Q: A tryptophan sits on one strand of this site, near a loop rich in small and nonpolar residues. The target is a DUF3168 domain-containing protein from Desulfovibrionaceae, and the binder is a nanobody, numbered sequentially along its chain.

Target: MLTLASAVDFETALLRTLREDAGLSALVGNKVFPLAIPAGNYLPCVTFQRLGGRPANTLAGPSGLEEIDLLIDAWARDYHEAKAVAKAVRAAMPPSGPWFSAHLIEDQDLYEDGTNYFRVNMEFKVWFLETE

Starting nanobody: QVQLVESGGGLVQPGGSLRLSCAASGFTSRPYVMGWFRQDPGKEREFVAALMEQHDYTAYADSVKGRFTISRDNAKNTLYLQMNNPKPEDTAVYYCARLTGPGLLDRAESYDYWGQGTQVTVSS

Modelled complex:
């Protein structure tokens, strides 16, 4: 029996969560990208950026739990479409769980003057338990 | 102070080759996206190529695909554009740029930092 040696990391867990959510995938398909939108015609879509993380230690030592600051942006050519994608992102992010939970801290509706695209920026506080 | 400085421009014959360099300095962390754009006088900057090194992703404008190659030397903090088989329509000022926040990889408006440019002229 082959043993899997790699741990599930946060980016892998996040991508799976967002791309497998039925509500979000109905709007954007699998168009969830790290950092920036790839070249081409990909709207509507979602981008994400891990801003940083802090380990949560116990009196007995490291817990494996990490507190993560995460940005997620919903992008669309239309204001209402961007808001719909953002709503689907919030619904896809787990509000509680033993290894992955996320809480919306702040959001902001933005208009990108240079491209005329609409963006909803969402900041999440994430708790993630890295397993082996 | 953040700076991007292009070099390597000049005159090249059609079918030849030229390599552009972009030295980056003043950044405290590795850039997330680096790109090349080009511009004719009186026109807007046109996307050429971009590299998102953390995810091994490269992209090219259709007009340069198969002829130009973007790459980076992390030890020298230098971005390159290898221009093989250039055509007269590739004549332009070439700019190096960096994108550090959310944005569109192929849109000049998304890029935060720009070099001063280097002229490439393809004879004919």
């Amino acid at each position: 029996m082959l043993t899997l040696a790699s741990a599930v990391d946060f980016e892998t867990a996040l991508l799976r969560t967002l791309r497998e959510d039925a509500g979000l995938s109905a709007l954007v398909g699998n168009k969830v990208f790290p950092l920036a939108i790839p070249a081409g015609n990909y709207l509507p879509c979602v981008t994400f950026q891990r801003l940083g993380g802090r380990p949560a230690n116990t009196l007995a030592g490291p817990s494996g739990l990490e507190e993560i600051d995460l940005l997620i942006d919903a992008w669309a050519r239309d204001y209402h479409e961007a808001k719909a994608v953002a709503k689907a992102v919030r619904a896809a992010m787990p509000p509680s769980g033993p290894w992955f939970s996320a809480h919306l801290i702040e959001d902001q509706d933005l208009y990108e003057d240079g491209t005329n695209y609409f963006r909803v920026n969402m900041e999440f506080k994430v708790w993630f338990l890295e397993t082996e | 102070q953040v700076q991007l400085v292009e070099s390597g421009g000049g005159l090249v014959q059609p079918g030849g080759s030229l390599r552009l360099s972009c030295a980056a300095s003043g950044f405290t962390s590795r850039p997330y996206v680096m790109g090349w754009f080009r511009q004719d006088p009186g026109k807007e900057r046109e996307f050429v190529a971009a590299l998102m090194e953390q995810h091994d992703y490269t992209a090219y404008a259709d007009s340069v695909k198969g002829r130009f190659t973007i790459s980076r030397d992390n030890a020298k903090n230098t971005l390159y554009l290898q221009m093989n088989n250039p055509k007269p329509e590739d004549t332009a000022v070439y700019y190096c740029a960096r994108l550090t926040g959310p944005g569109l990889l192929d849109r000049a408006e998304s890029y935060d930092y720009w070099g001063q440019g280097t002229q490439v002229t393809v004879s004919s």

How do they meet?

A: All structures and effects on binding here are computed, not measured. The nanobody's CDR3 loop lies against that tryptophan, Trp75, and forms backbone hydrogen bonds with target Ile37. Its CDR2 loop reaches target Glu11, Pro34, Leu35 and Pro38.

Q: The first round changes binder His55 to Tyr. In CDR2, the histidine hydrogen-bonds to target Glu11 and rests on Pro34. What happens?

A: Predicted affinity is higher, and this becomes the running best. Tyrosine keeps those contacts and also packs against Glu11, while binder Arg30 gains contact with target Leu51. The longer aromatic side chain probably covers more surface while still offering a hydrogen bond.

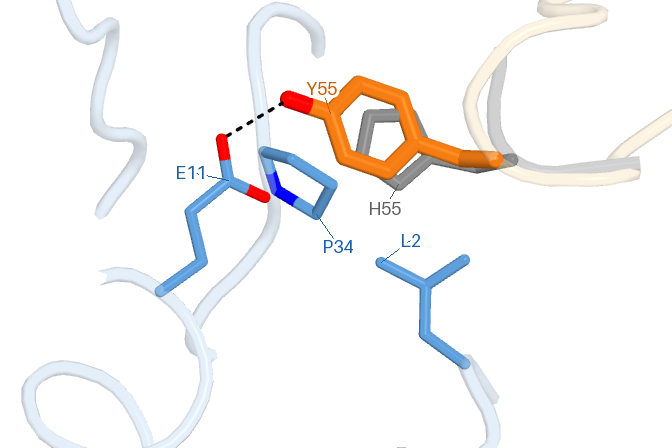
Binder His55 (gray) to Tyr (orange), with target Leu2, Glu11 and Pro34 in blue. Throughout, dashed lines are the polar contacts of just the one model drawn; only those that persist from model to model count as bonds in the text.

Q: In CDR3, binder Gly103 bonds to the backbone of target Ile37. What about Gly103 to Trp?

A: It is predicted to bind far worse, and no reliable bound arrangement emerges. There may be no room for a large side chain where the backbones meet.

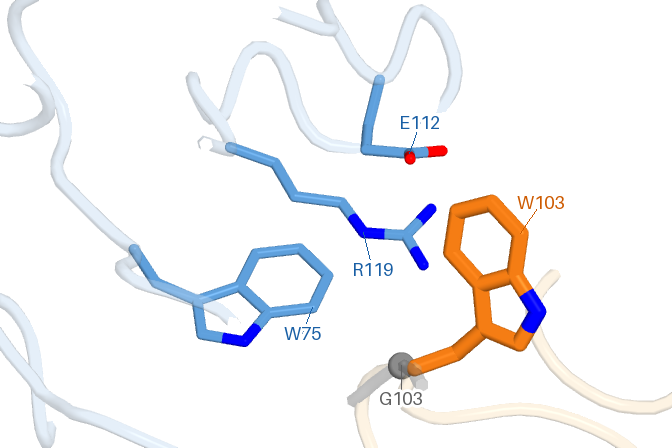
Binder Gly103 to Trp, with target Trp75, Glu112 and Arg119.

Q: Next door, binder Leu104 lies against target Ile37, Trp75 and Tyr117. How does Leu104 to Asn fare?

A: The change is expected to hurt. Asparagine keeps only the Ile37 contact, suggesting that a polar amide is a poor match for the aromatic rings.

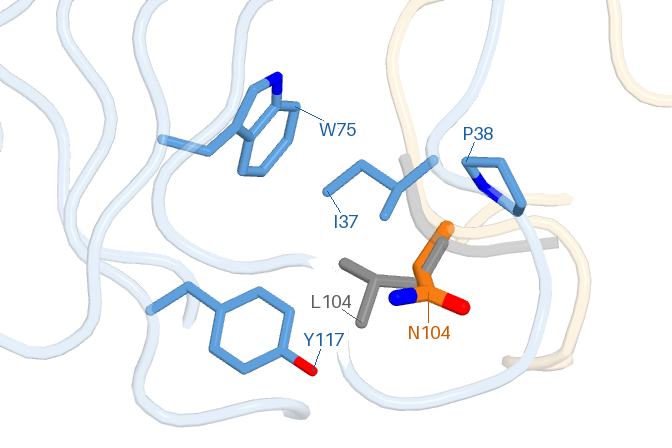
Binder Leu104 to Asn, with target Ile37, Pro38, Trp75 and Tyr117.

Q: And binder Tyr55 to Met, replacing the ring that meets target Glu11 and Pro34?

A: Predicted affinity is much lower. Methionine touches Pro34 but loses Glu11, and binder Pro102 loses target Arg119. A flexible chain with no hydrogen-bond donor seems ill suited here.

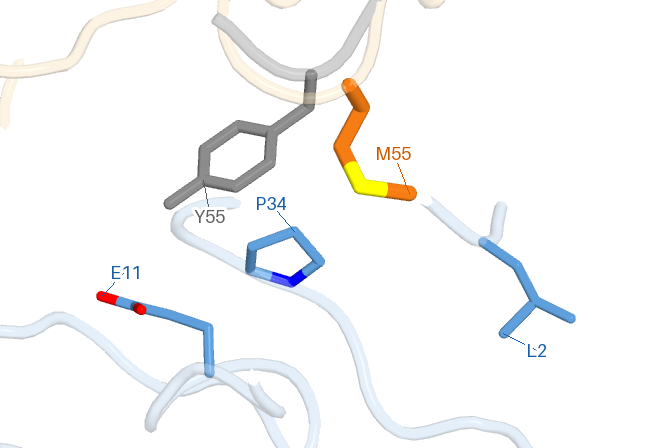
Binder Tyr55 to Met, with target Leu2, Glu11 and Pro34.

Q: Binder Pro102, in CDR3, sits against target Asp73, Trp75 and Arg119. What does Pro102 to Ile do?

A: That design is predicted to bind much more weakly. Its placement is too uncertain to assign contacts, but proline's compact ring may set a loop shape that fits these strands.

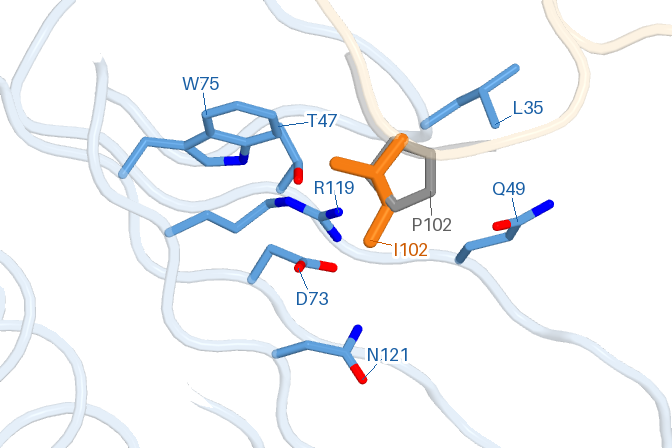
Binder Pro102 to Ile, laid onto the earlier design's pose, with nearby target residues including Asp73, Trp75 and Arg119.

Q: Binder Leu105 pairs its backbone with target Ile37 and touches Pro38. What comes of Leu105 to Ile?

A: It is predicted to bind better, so Ile105 joins Tyr55 in the running best. The backbone bond stays, and packing now spans target Ala36, Ile37 and Pro38. Branching nearer the backbone may suit this extended stretch, although binder Val33 loses target Leu35 and binder Pro102 loses target Arg119.

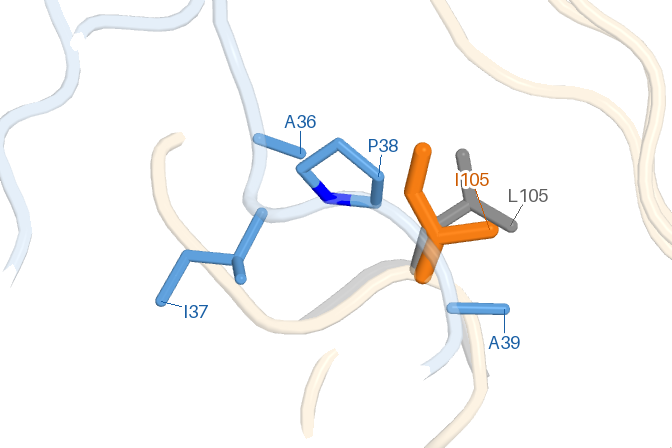
Binder Leu105 to Ile, with target Ala36, Ile37, Pro38 and Ala39.

Q: What about binder Tyr55 to Trp, at the contact with target Glu11 and Pro34?

A: Predicted affinity is lower than for the new running best. Tryptophan keeps Pro34 but not Glu11, and binder Asp106 loses its hydrogen bond to target Gly40. The indole probably cannot put a donor where tyrosine puts its hydroxyl.

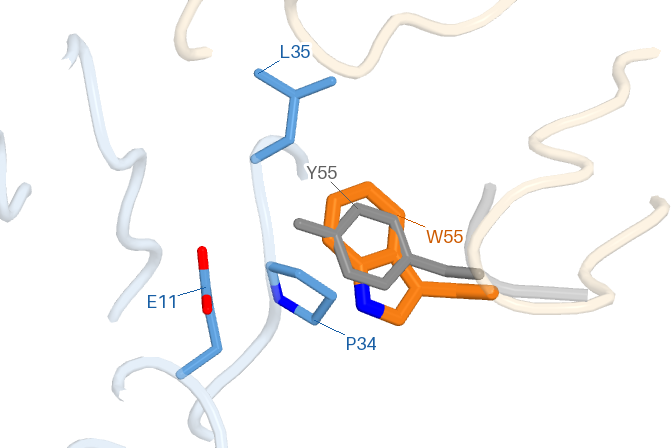
Binder Tyr55 to Trp, with target Glu11, Pro34 and Leu35.

Q: Binder Ala59, in CDR2, only grazes target Ala39. How does the round with Ala59 to Pro go?

A: The variant is predicted to bind worse. Proline does settle against Ala39, and binder Pro102 regains target Arg119, but binder Ile105 loses target Pro38. Proline's backbone constraint may shift the surrounding fit.

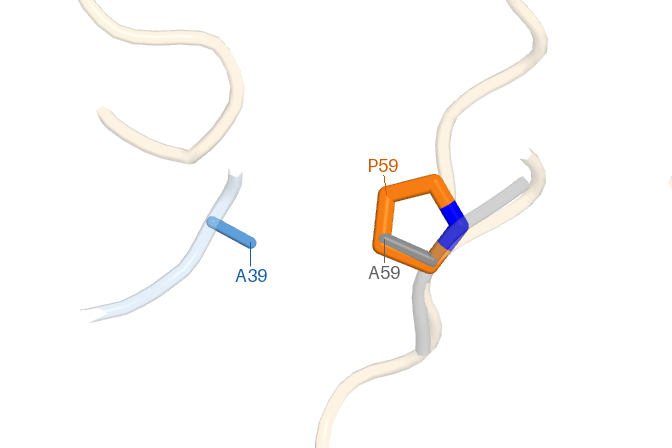
Binder Ala59 to Pro, with target Ala39.

Q: Binder Leu99, in CDR3, covers target Leu35 and Ala36. And Leu99 to Trp?

A: This is expected to hurt badly. Tryptophan touches the same residues, and CDR3 gains contacts with target Arg119 and Ala39. However, binder Met52 leaves target Leu35, and binder Arg30 loses its packing and hydrogen bond with target Leu51. The bulk may displace neighboring loops.

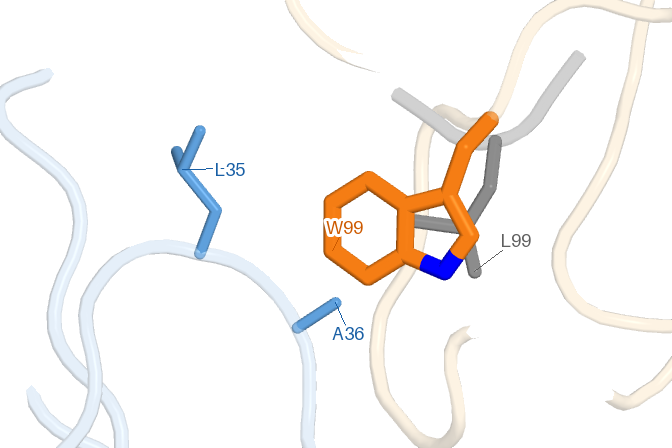
Binder Leu99 to Trp, with target Leu35 and Ala36.

Q: Binder Tyr55 hydrogen-bonds to the acidic target Glu11 and leans on Pro34. What follows from Tyr55 to Arg?

A: Predicted affinity is far lower. Arginine forms a salt bridge with Glu11 and keeps Pro34, yet binder Arg30 and Met52 lose target Leu51 and Leu35, respectively. Pairing charges apparently cannot replace the ring's fit.

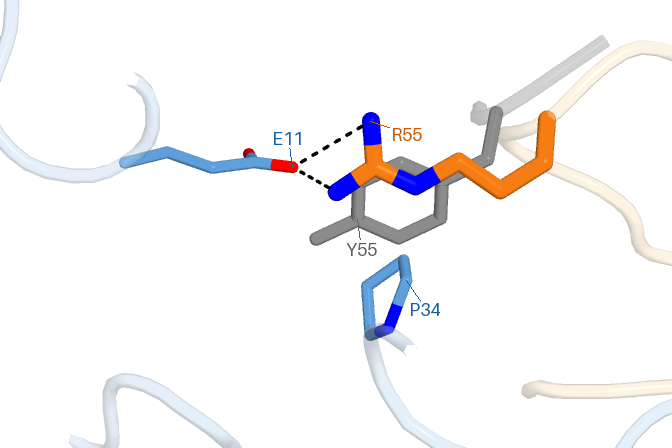
Binder Tyr55 to Arg, with target Glu11 and Pro34.

Q: Binder Pro102 now rests on target Asp73 and Trp75. How about Pro102 to Gly?

A: It is predicted to bind more weakly. Glycine merely brushes target Leu35, Gln49, Trp75 and Arg119. The backbone of binder Gly101 gains a hydrogen bond to Arg119, but lost packing and a looser loop probably outweigh it.

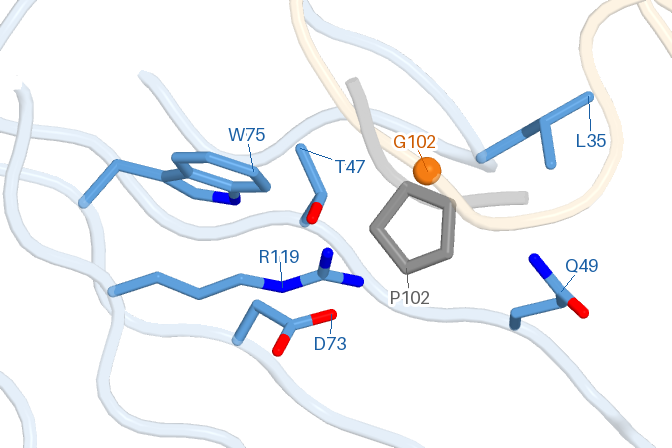
Binder Pro102 to Gly, with target residues including Leu35, Gln49, Asp73, Trp75 and Arg119.

Q: And binder Pro102 to Tyr, over the same target Asp73 and Trp75?

A: Predicted affinity is much lower, and the complex has no dependable structure. Taken with isoleucine and glycine, this suggests a snug space where extra bulk costs more than a gap.

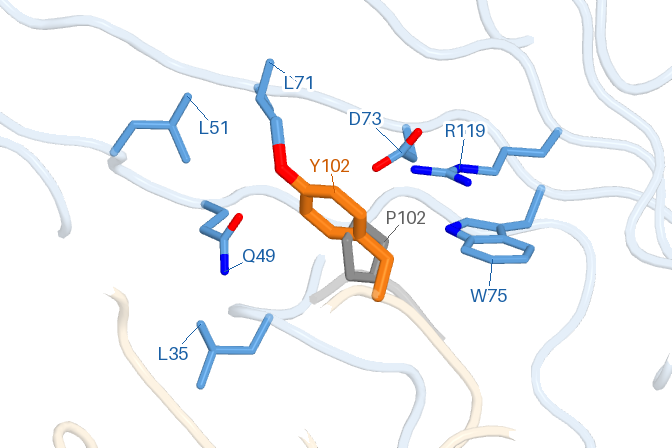
Binder Pro102 to Tyr, with target residues including Leu71, Asp73, Trp75 and Arg119.

Q: What does binder Leu104 to Phe do, where leucine meets target Ile37, Trp75 and Tyr117?

A: Predicted affinity is about the same, and the running best keeps leucine. Phenylalanine holds those contacts and reaches target Leu43, while binder Arg107 and Glu109 lose their contacts around target Gly114 and Thr115. The gains and losses may cancel.

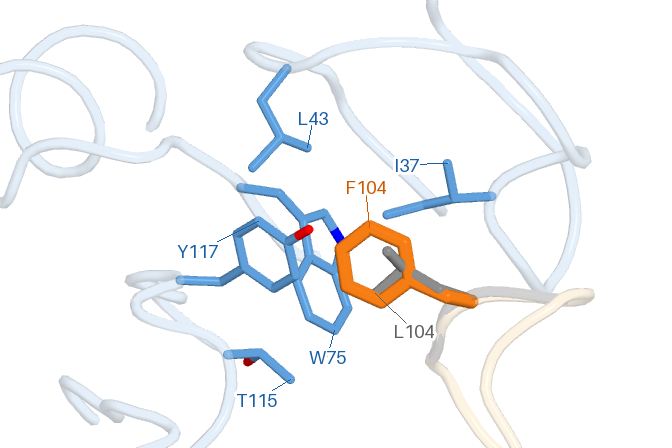
Binder Leu104 to Phe, with target Ile37, Leu43, Trp75, Thr115 and Tyr117.

Q: In CDR1, binder Tyr32 has only a glancing contact with target Leu35. What about Tyr32 to Leu?

A: The design is predicted to bind far worse. Leucine packs against Leu35, but binder Arg30 loses target Leu51, and binder Ile105 trades target Ala36 for Ala39. Tyrosine may help position the binder's own loops.

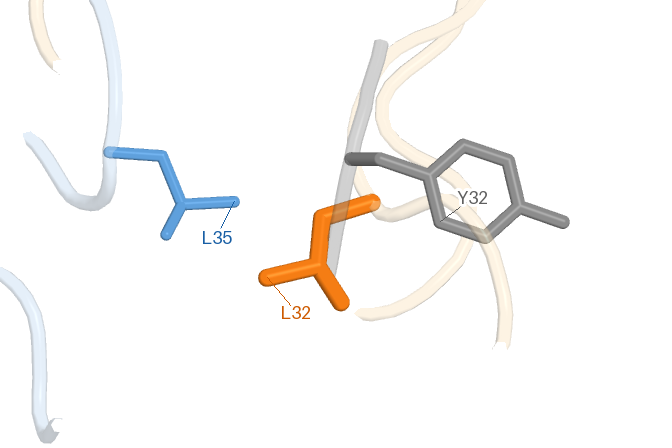
Binder Tyr32 to Leu, with target Leu35.

Q: How does binder Gly103 to Met fare, at the backbone bond to target Ile37?

A: It is expected to hurt greatly. As with tryptophan, no trustworthy placement results. The position may need glycine's small size or the backbone angles it allows.

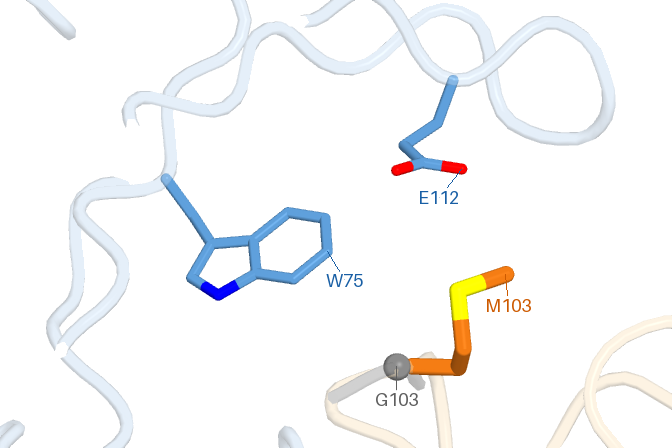
Binder Gly103 to Met, with target Trp75 and Glu112.

Q: And binder Tyr32 to Pro, replacing the ring that skims target Leu35?

A: Predicted affinity is far lower. Proline makes no consistent target contact, and binder Arg30 and Ile105 again lose target Leu51 and Ala36. The shared losses support a structural role for tyrosine.

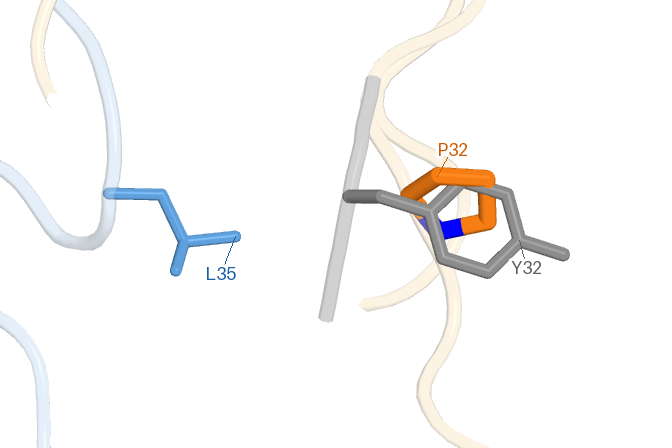
Binder Tyr32 to Pro, with target Leu35.

Q: What happens with binder Tyr55 to Asn, where tyrosine engages target Glu11 and Pro34?

A: It is predicted to bind more weakly. Asparagine hardly reaches Pro34, and although binder Gln54 takes over the hydrogen bond to Glu11, binder Arg30 and Met52 lose target Leu51 and Leu35. Asparagine seems too short to span the patch.

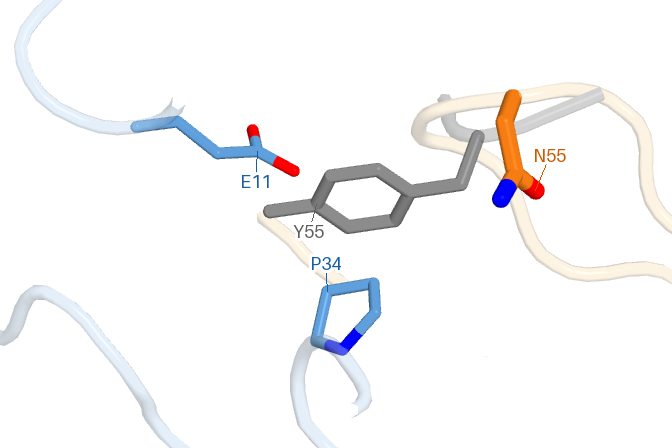
Binder Tyr55 to Asn, with target Glu11 and Pro34.

Q: Where does that leave the design?

A: The overall best carries His55 to Tyr and Leu105 to Ile. It is predicted to bind far more tightly than the start, with a confidently modelled interface.

Final nanobody: QVQLVESGGGLVQPGGSLRLSCAASGFTSRPYVMGWFRQDPGKEREFVAALMEQYDYTAYADSVKGRFTISRDNAKNTLYLQMNNPKPEDTAVYYCARLTGPGLIDRAESYDYWGQGTQVTVSS

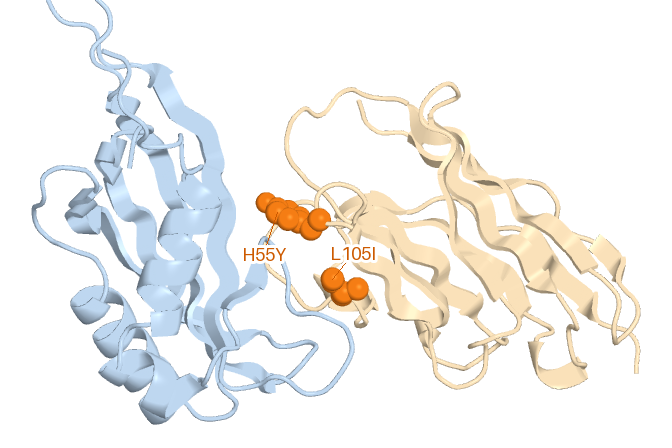
The final complex, with the target pale blue, the binder pale orange, and binder Tyr55 and Ile105 as orange spheres.

Q: What does this target want from a binder?

A: The predictions favor a CDR3 that pairs its backbone with target Ile37, using glycine at binder position 103 and beta-branched isoleucine at 105. Around target Trp75, they favor compact proline at binder position 102 and a hydrophobic side chain, leucine or phenylalanine, at 104. At binder position 55 they prefer tyrosine, which combines packing on target Glu11 and Pro34 with a hydrogen bond to Glu11.

They argue against extra bulk at binder positions 99, 102 and 103, a small polar residue at 104, proline at 59, and trading Tyr55 for a salt bridge. They also favor keeping binder Tyr32, which scarcely meets the target but may support the residues that do.